# An Antibody on the Protein Subunit of Bacterial Ribonuclease P

The target is the protein component of ribonuclease P from a Chloroflexota bacterium. In bacteria, this small protein works with a catalytic RNA to trim precursor transfer RNAs.

Target sequence: MASNAPKYFANRRERTPFRSTGRTPFRSTKLCSVKRTWRLKKQADVQRVWQEGRAFAHPLVILRVRANGLAQSRAAVVAGKKLGNAVARNRAKRRLREALRPHFPQLPPGQDLVLIARNNVNNVPFAELTAAVQQVLTRAQLLES

The binder is an antibody Fv, a heavy and a light variable domain.

Starting antibody, heavy then light: VH: QVQLVQSGAEVKKPGSSVKVSCKASGGDDDYNIFSWVRQAPGQGLEWMGWIEDILGTPNYAQKFQGRVIITADESSNTAYMELNSLKSEDTAVYYCAKEEPLDYSLKGNVDVWGLNIWGQGTMVTVSS VL: DIVLTQTPLSLPVSLGDQASISCRSSQSVLHSNGNTLLHWYLQKPGQSPKLLIYKVSNRASGVPDRFSGSGSGTDFTLKISRVEAEDLGVYFCSQDLGTNKYTFGAGTKLELK

Computed backbone of the complex, before any changes:
């Protein structure tokens, strides 16, 4: 089923190949299969979001966001040591990435996002976590209300 | 209910260093952004830098780059500011401050704006 | 860097007076997300600063409604409709838009005549 996913502003002259199926949103999943291209990987870029981005807080998650000047939006997830051991932290990061993934095609282009897991992120149903992520994205004006 | 408690006053000689601690308590302790601000006697406020305790990478005001070291211990909710090569001009009250959600109500998704929690201040006197 | 210029530097008042304090920024403090990042702090004698107003006009928790903030562009004003003894102290405007994160105005001392 074709979705109403908008064209990204930064891709104003060249179009990525159209992908339309009835069961998946239009997204570049196949184009990302070699690398997770929406991942914000460089520590310097994450630090820049920390230094220059604006924060939007929720009891389960904090979003920091900054314009990056690139054609694509990117995201990183962060989990602190108080959340638990490495297994708990990796679970929290995975859950946040999963909660973010459905919204990523709808984000405006050129945004760097850092999602910060708060201590209770693993203690709630996934639906509650997806609602929290949607709320901070909406407050940041990255999704329509 | 959130409190920042700083270490006690210090008297230092020129050329030495001082390290001030700031412990956060009474609030959500899983994410802290600590800023350091100083105030010389009779003067205004001067921001020195900040640190987020999970990443542990500080950001410094240009004036203090090379002289100040800001660190954080995530497990104890404590930030530290160390100022090296002290001069008499460094005599000041040193404050830690943090950005904390203004209303922890879940309904509003309160955004963090401004330094809304301040420590009691630490007087550092530099004299021979 | 964004420079904040406060006027007056000293404001003598009688209790019950209306007070008005100005803060002018050297450049816009409007963030691209639509928020104007101009804040006000009060430092009472012998105390730490406290956040009073954030984003031009929003009162921090526990701040009485006799305090109001306004302004746009580069010109901002803090008003106190009826000064009380507990309002005496030094008022600072502040911004956190630029790469230096925070800068403060020089302060305005609100004091009894």

Residues are counted from the start of each chain, not by an antibody numbering scheme. Everything said here about structure and binding comes from computation; nothing has been measured.

The site on the target is rich in positive charge. R54 and R64 lie on strands, K81, K82 and R139 on helices, and R118 in a loop. Between them are less polar surfaces: the exposed ring of W50, the strand segment A55, F56 and A57, and I62 and I116. In the starting model, heavy D28 and D30 pair with target R118, light D96 pairs with target R54, and heavy W50, E52 and L55 gather around target W50.

Each candidate below carries one mutation and is compared with the incumbent, the best design so far. The starting antibody is the first incumbent.

## 1. Heavy N109V

Heavy N109 is in CDR-H3, where its polar side chain rests against target R139 alone. The mutation swaps it for valine, which is similar in size but greasy.

N109V is predicted to strengthen binding, and it becomes the incumbent. In the new model V109 touches target F56, H58, Q135, V136 and R139. Nearby, the backbones of heavy V110 and V112 now hydrogen-bond with those of target A57 and A55. The likely reason is that a nonpolar side chain suits a pocket lined partly by F56 and V136.

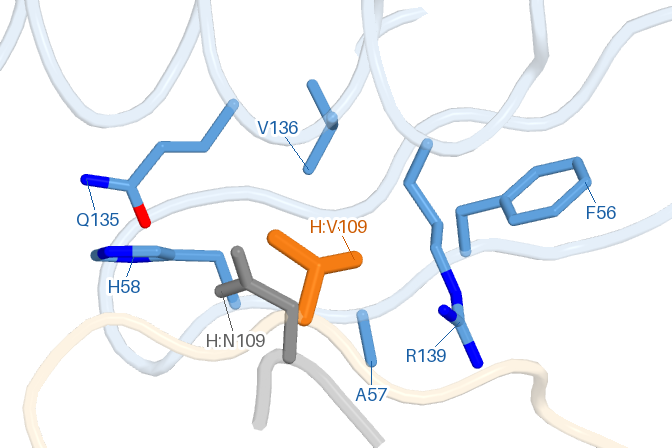
Heavy N109V with target F56, A57, H58, Q135, V136 and R139; the old side chain is gray, the new one orange and the target blue. These views use one predicted model apiece and draw its polar contacts as dashes; the text goes by what most predictions agree on, which may be fewer bonds.

## 2. Heavy D28F

Heavy D28, in CDR-H1, forms a salt bridge with target R118. Phenylalanine removes the charge and adds an aromatic ring.

The calculation sees almost no difference, so the incumbent stays. F28 lies against target A57, I62 and R118. New nonpolar contact may make up for the lost charge pair, especially as heavy D30 also pairs with R118.

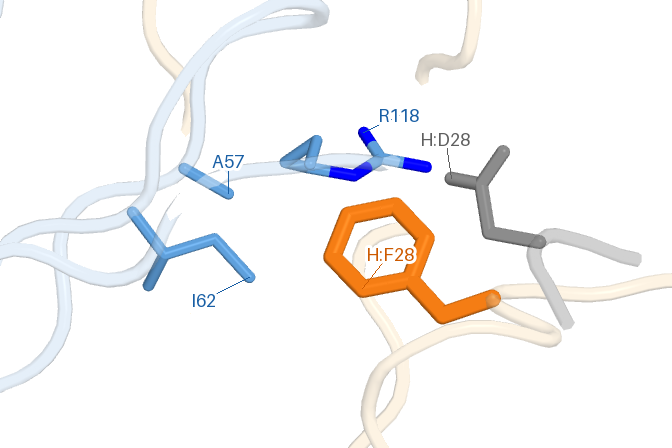
Heavy D28F beside target A57, I62 and R118.

## 3. Heavy V110L

Heavy V110 sits next to V109 in CDR-H3. Its recorded contact is made by the backbone, a hydrogen bond with the backbone of target A57. Leucine is slightly larger and equally nonpolar.

Predicted affinity decreases, and the incumbent stays. The backbone bond to A57 survives, while a hydrogen bond between heavy D29 and target N119 disappears. These contacts do not clearly explain the drop.

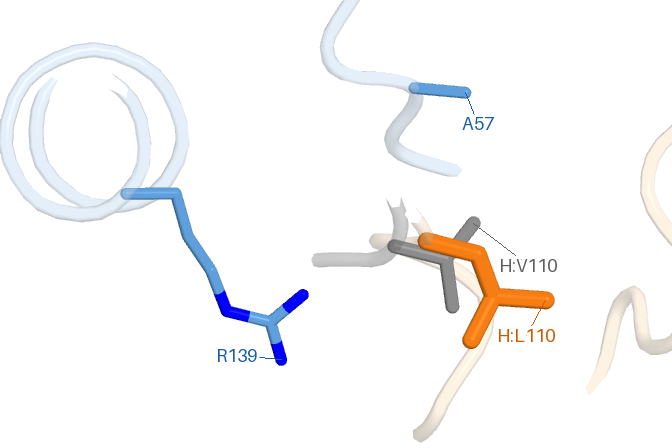
Heavy V110L with target A57 and R139.

## 4. Heavy W50Y

Heavy W50, in CDR-H2, lies against target W50 and Q51. Tyrosine keeps an aromatic ring but a smaller one.

This candidate is inferior by the score and is set aside. Y50 makes only light contact with target W50 and Q51, and heavy V112 loses its contacts with target A55. The smaller ring probably covers less of the target's tryptophan.

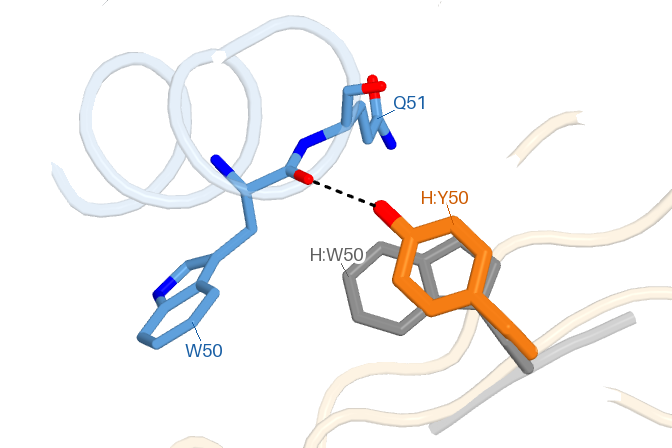
Heavy W50Y facing target W50 and Q51.

## 5. Heavy L55G

Heavy L55 is also in CDR-H2, and its side chain rests on target W50. Glycine removes that side chain entirely.

The mutation is strongly disfavored by the calculation, and the incumbent stays. The model no longer settles on a trustworthy placement for the antibody, so there are no new contacts to interpret. Losing the whole side chain, along with the extra flexibility glycine brings to a loop, may be the cause.

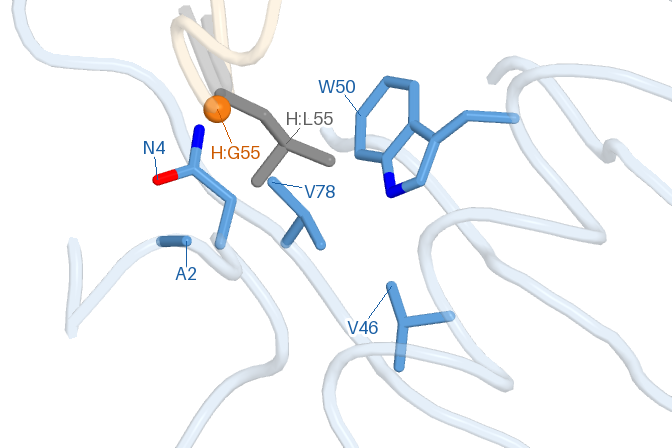
Heavy L55G with target A2, N4, V46, W50 and V78.

## 6. Heavy L55E

The same leucine on target W50 is now replaced by glutamate, which is of useful length but negatively charged.

Predicted affinity is essentially level with the incumbent, which is kept. E55 lightly touches target Q43, W50 and V78, while heavy N59 loses a hydrogen bond to target Q51. Some side chain here may matter more than a greasy one, since glutamate avoids the collapse predicted for glycine.

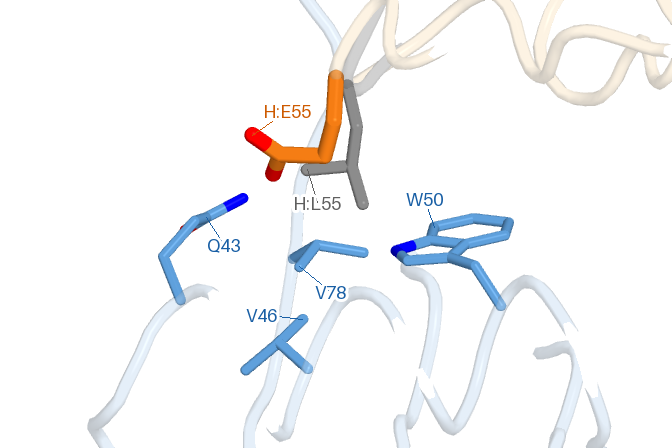
Heavy L55E near target Q43, V46, W50 and V78.

## 7. Heavy W113E

Heavy W113, late in CDR-H3, lies against target R54. Glutamate gives up the large ring for a negative charge.

The score barely separates this candidate from the incumbent, which stays. E113 forms a salt bridge with R54, but light K101, also positive, now sits close to that arginine, and heavy D29 and N59 each lose a hydrogen bond. The new charge pair may simply replace what the ring contact gave, as light D96 already answers R54.

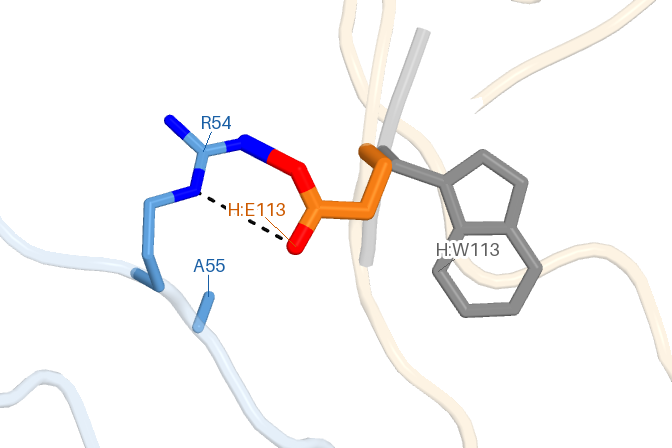
Heavy W113E with target R54 and A55.

## 8. Heavy Y104H

Heavy Y104, in CDR-H3, sits at the edge of the interface, lightly touching target P59 and R118. Histidine is smaller and more polar.

Predicted binding is about the same, and the incumbent stays. H104 has no lasting contact with the target, although hydrogen bonds appear from heavy T57 to target Q43 and from the backbone of heavy P58 to target Q47. With so little contact at the start, there was probably little to lose.

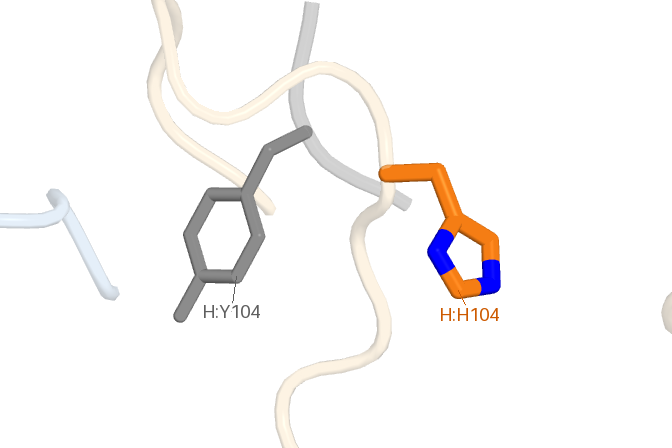
Heavy Y104H, with the old binder laid onto the new pose and no target residue close enough to be drawn.

## 9. Heavy V109F

The valine brought in by the first mutation touches target F56, H58, Q135, V136 and R139. Phenylalanine is also nonpolar but much bulkier.

The calculation rates the two about equally, so valine stays. F109 keeps only slight contact with target Q135 and R139, while heavy T57 regains a hydrogen bond to target Q47. The larger ring may fit less snugly, yet the score shows no clear penalty.

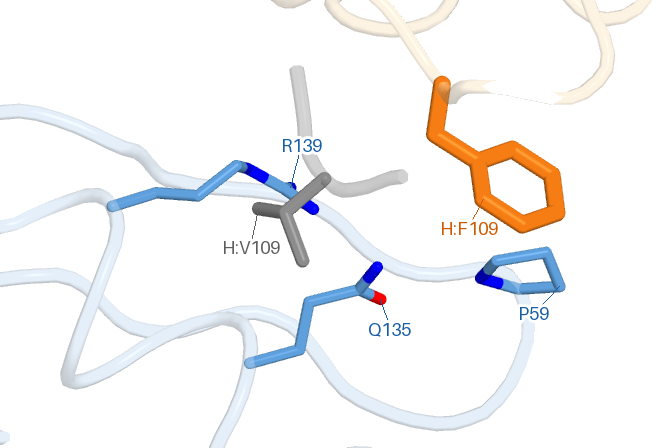
Heavy V109F near target P59, Q135 and R139, with the old binder laid onto the new pose.

## 10. Light L37Y

Light L37, in CDR-L1, rests against target R54. Tyrosine puts an aromatic ring with a hydroxyl in its place.

The mutation is predicted to improve binding, and the candidate becomes the incumbent, now carrying heavy V109 and light Y37. Y37 still lies against R54, and the backbone of light D96 gains a hydrogen bond to the same arginine. Aromatic rings often pair well with positively charged arginine, which is a plausible reason for the gain.

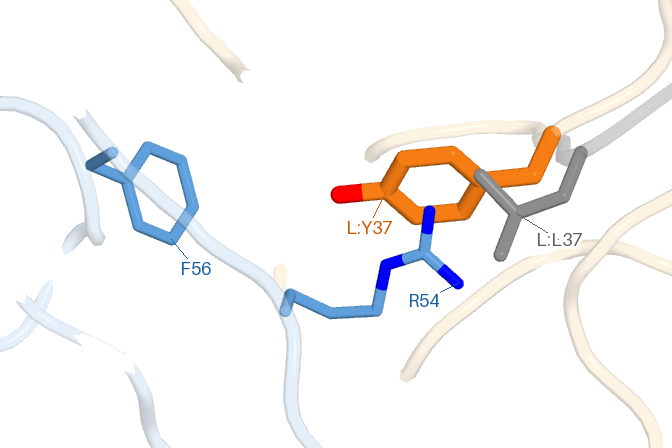
Light L37Y with target R54 and F56.

## 11. Heavy L55Q

Heavy L55 still rests on target W50. Glutamine is close to glutamate in size and polarity but has no charge.

Glutamine is superior by the score, and it joins the incumbent. Q55 makes light contacts with target Q43, V46, W50 and V78, and heavy Y31 now reaches target W50. A neutral polar side chain may suit this mixed surface of polar and greasy residues.

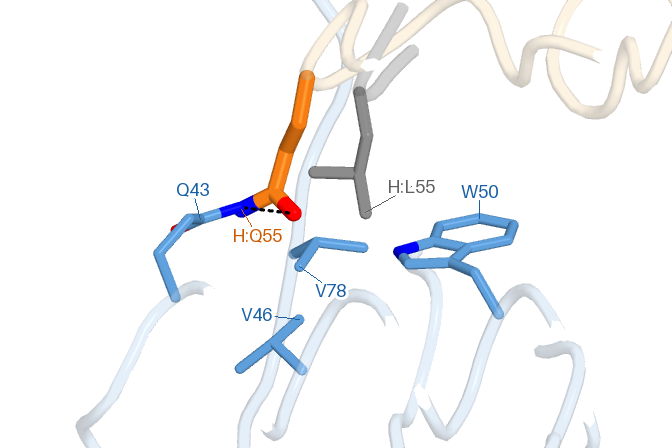
Heavy L55Q among target Q43, V46, W50 and V78.

## 12. Light D96F

Light D96, in CDR-L3, holds target R54 twice, through a salt bridge from its side chain and a hydrogen bond from its backbone. Phenylalanine removes the negative charge.

Predicted affinity falls sharply, and the incumbent stays. F96 finds no lasting contact with the target, and heavy W113 moving against R54 does not make up the difference. Loss of the acid that answers R54 is the likely cause.

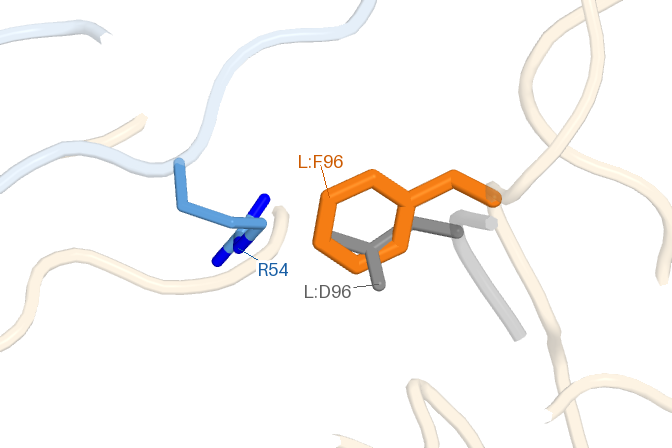
Light D96F beside target R54.

## 13. Heavy E52D

Heavy E52, in CDR-H2, rests against target W50. Aspartate keeps the charge on a shorter side chain.

The change is neutral by the score, and glutamate stays. D52 still lies against W50, and the backbone of heavy D29 gains a hydrogen bond to target K82. The two acids are alike enough that a near tie is unsurprising.

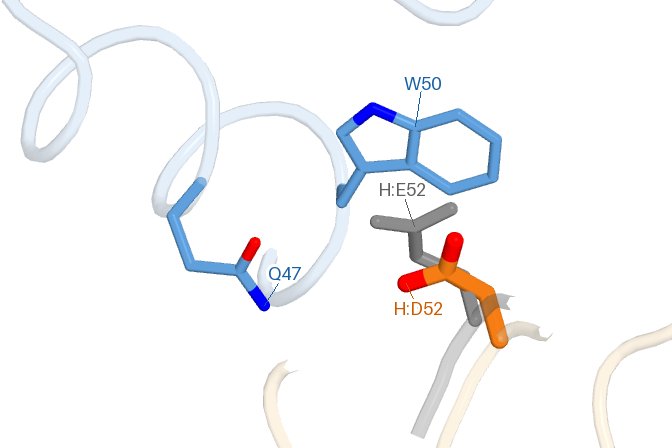
Heavy E52D with target Q47 and W50.

## 14. Heavy V112L

Heavy V112, in CDR-H3, lies against target A55 and A57, and its backbone bonds with that of A55. Leucine adds a little nonpolar bulk.

Predicted binding hardly moves, so the incumbent stays. L112 keeps all of these contacts, which fits a swap between two similar greasy residues.

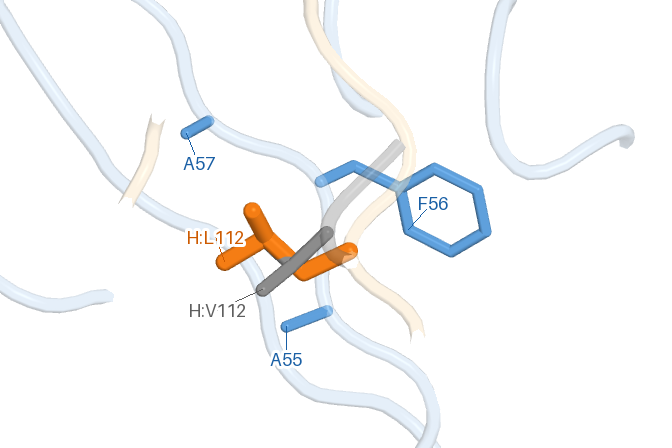
Heavy V112L along target A55, F56 and A57.

## 15. Heavy T57V

Heavy T57, in CDR-H2, rests against target Q47. Valine has nearly the same shape but lacks the hydroxyl.

The calculation finds no real preference, and threonine stays. V57 rests on Q47 just as before. In the incumbent's model the hydroxyl makes no hydrogen bond to the target, so its loss probably costs little.

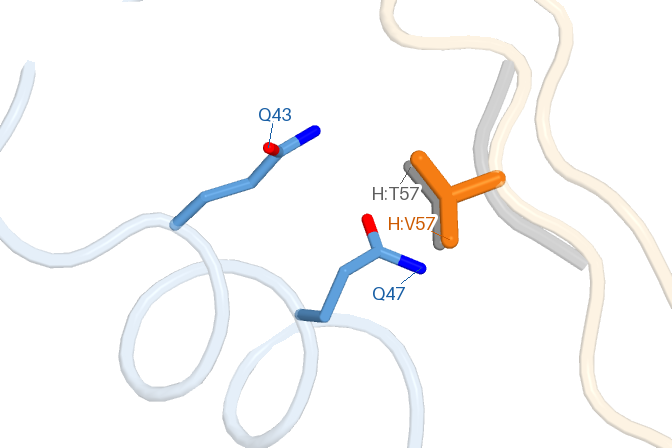
Heavy T57V with target Q43 and Q47.

## 16. Heavy D30W

Heavy D30, in CDR-H1, forms a salt bridge with target R118 and a hydrogen bond to the backbone of target N119. Tryptophan trades this small acid for a large ring.

The mutation is predicted to weaken binding, and the incumbent stays. W30 touches more of the target, namely G80, K82, R118 and N119, and hydrogen-bonds with N119. However, heavy D28, D29 and N59 all lose contacts. Added surface apparently does not repay the lost negative charge beside R118.

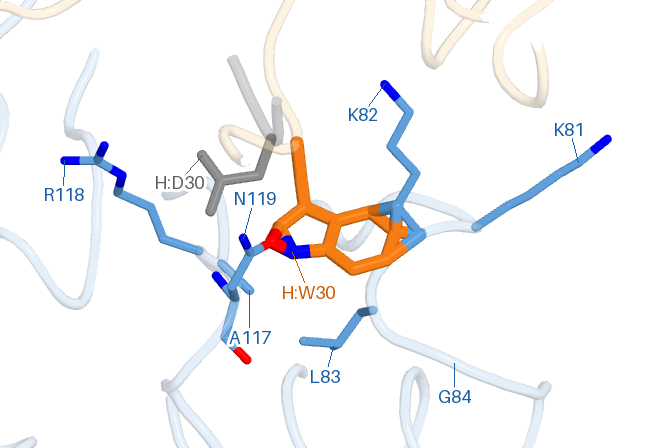
Heavy D30W with target K81, K82, L83, G84, A117, R118 and N119.

## The best design

The overall best is the incumbent from candidate 11, with heavy N109V, light L37Y and heavy L55Q. It is predicted to bind far better than the starting antibody, and its modelled interface is confident.

Final antibody, heavy then light: VH: QVQLVQSGAEVKKPGSSVKVSCKASGGDDDYNIFSWVRQAPGQGLEWMGWIEDIQGTPNYAQKFQGRVIITADESSNTAYMELNSLKSEDTAVYYCAKEEPLDYSLKGVVDVWGLNIWGQGTMVTVSS VL: DIVLTQTPLSLPVSLGDQASISCRSSQSVLHSNGNTYLHWYLQKPGQSPKLLIYKVSNRASGVPDRFSGSGSGTDFTLKISRVEAEDLGVYFCSQDLGTNKYTFGAGTKLELK

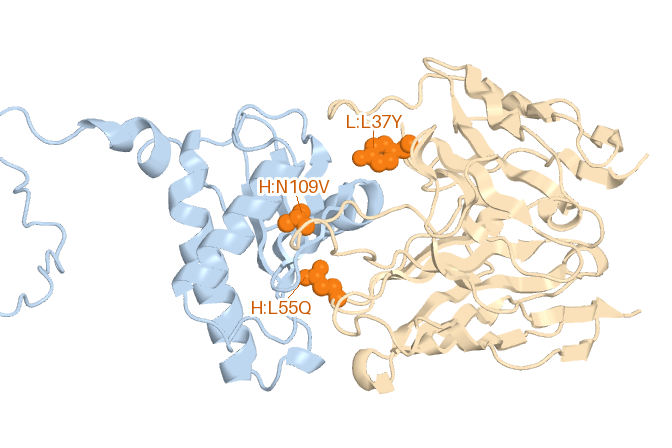
The whole final complex, with the target in pale blue, the binder in pale orange and the changed side chains as orange spheres.

## What this target wants from a binder

The predictions favor a binder that answers the site's positive charge at chosen points and covers its greasy patches with side chains of the right size.

Target R54 is the clearest anchor. Light position 96 calls for an acid, and light position 37 favors tyrosine over leucine. A further acid at heavy 113 brings no predicted gain. At target R118, heavy D30 is worth keeping, while heavy D28 tolerates phenylalanine.

Around target W50, heavy position 50 favors the full width of tryptophan. Heavy 55 needs a side chain: glutamine scores best, leucine and glutamate are close to each other, and glycine is the one to avoid. Glutamine and glutamate were tried on different incumbents, so their ranking is less certain.

In CDR-H3, heavy 109 favors valine over asparagine, with phenylalanine about level with valine. Heavy 110 favors valine over leucine, for reasons the contacts do not show. Heavy 52, 57, 104 and 112 accept the single swaps tried there, so they look like poor places to expect large gains from similar changes.

The broader lesson is that more contact is not always better: a large ring in place of a well-paired acid can touch more of the target and still score worse.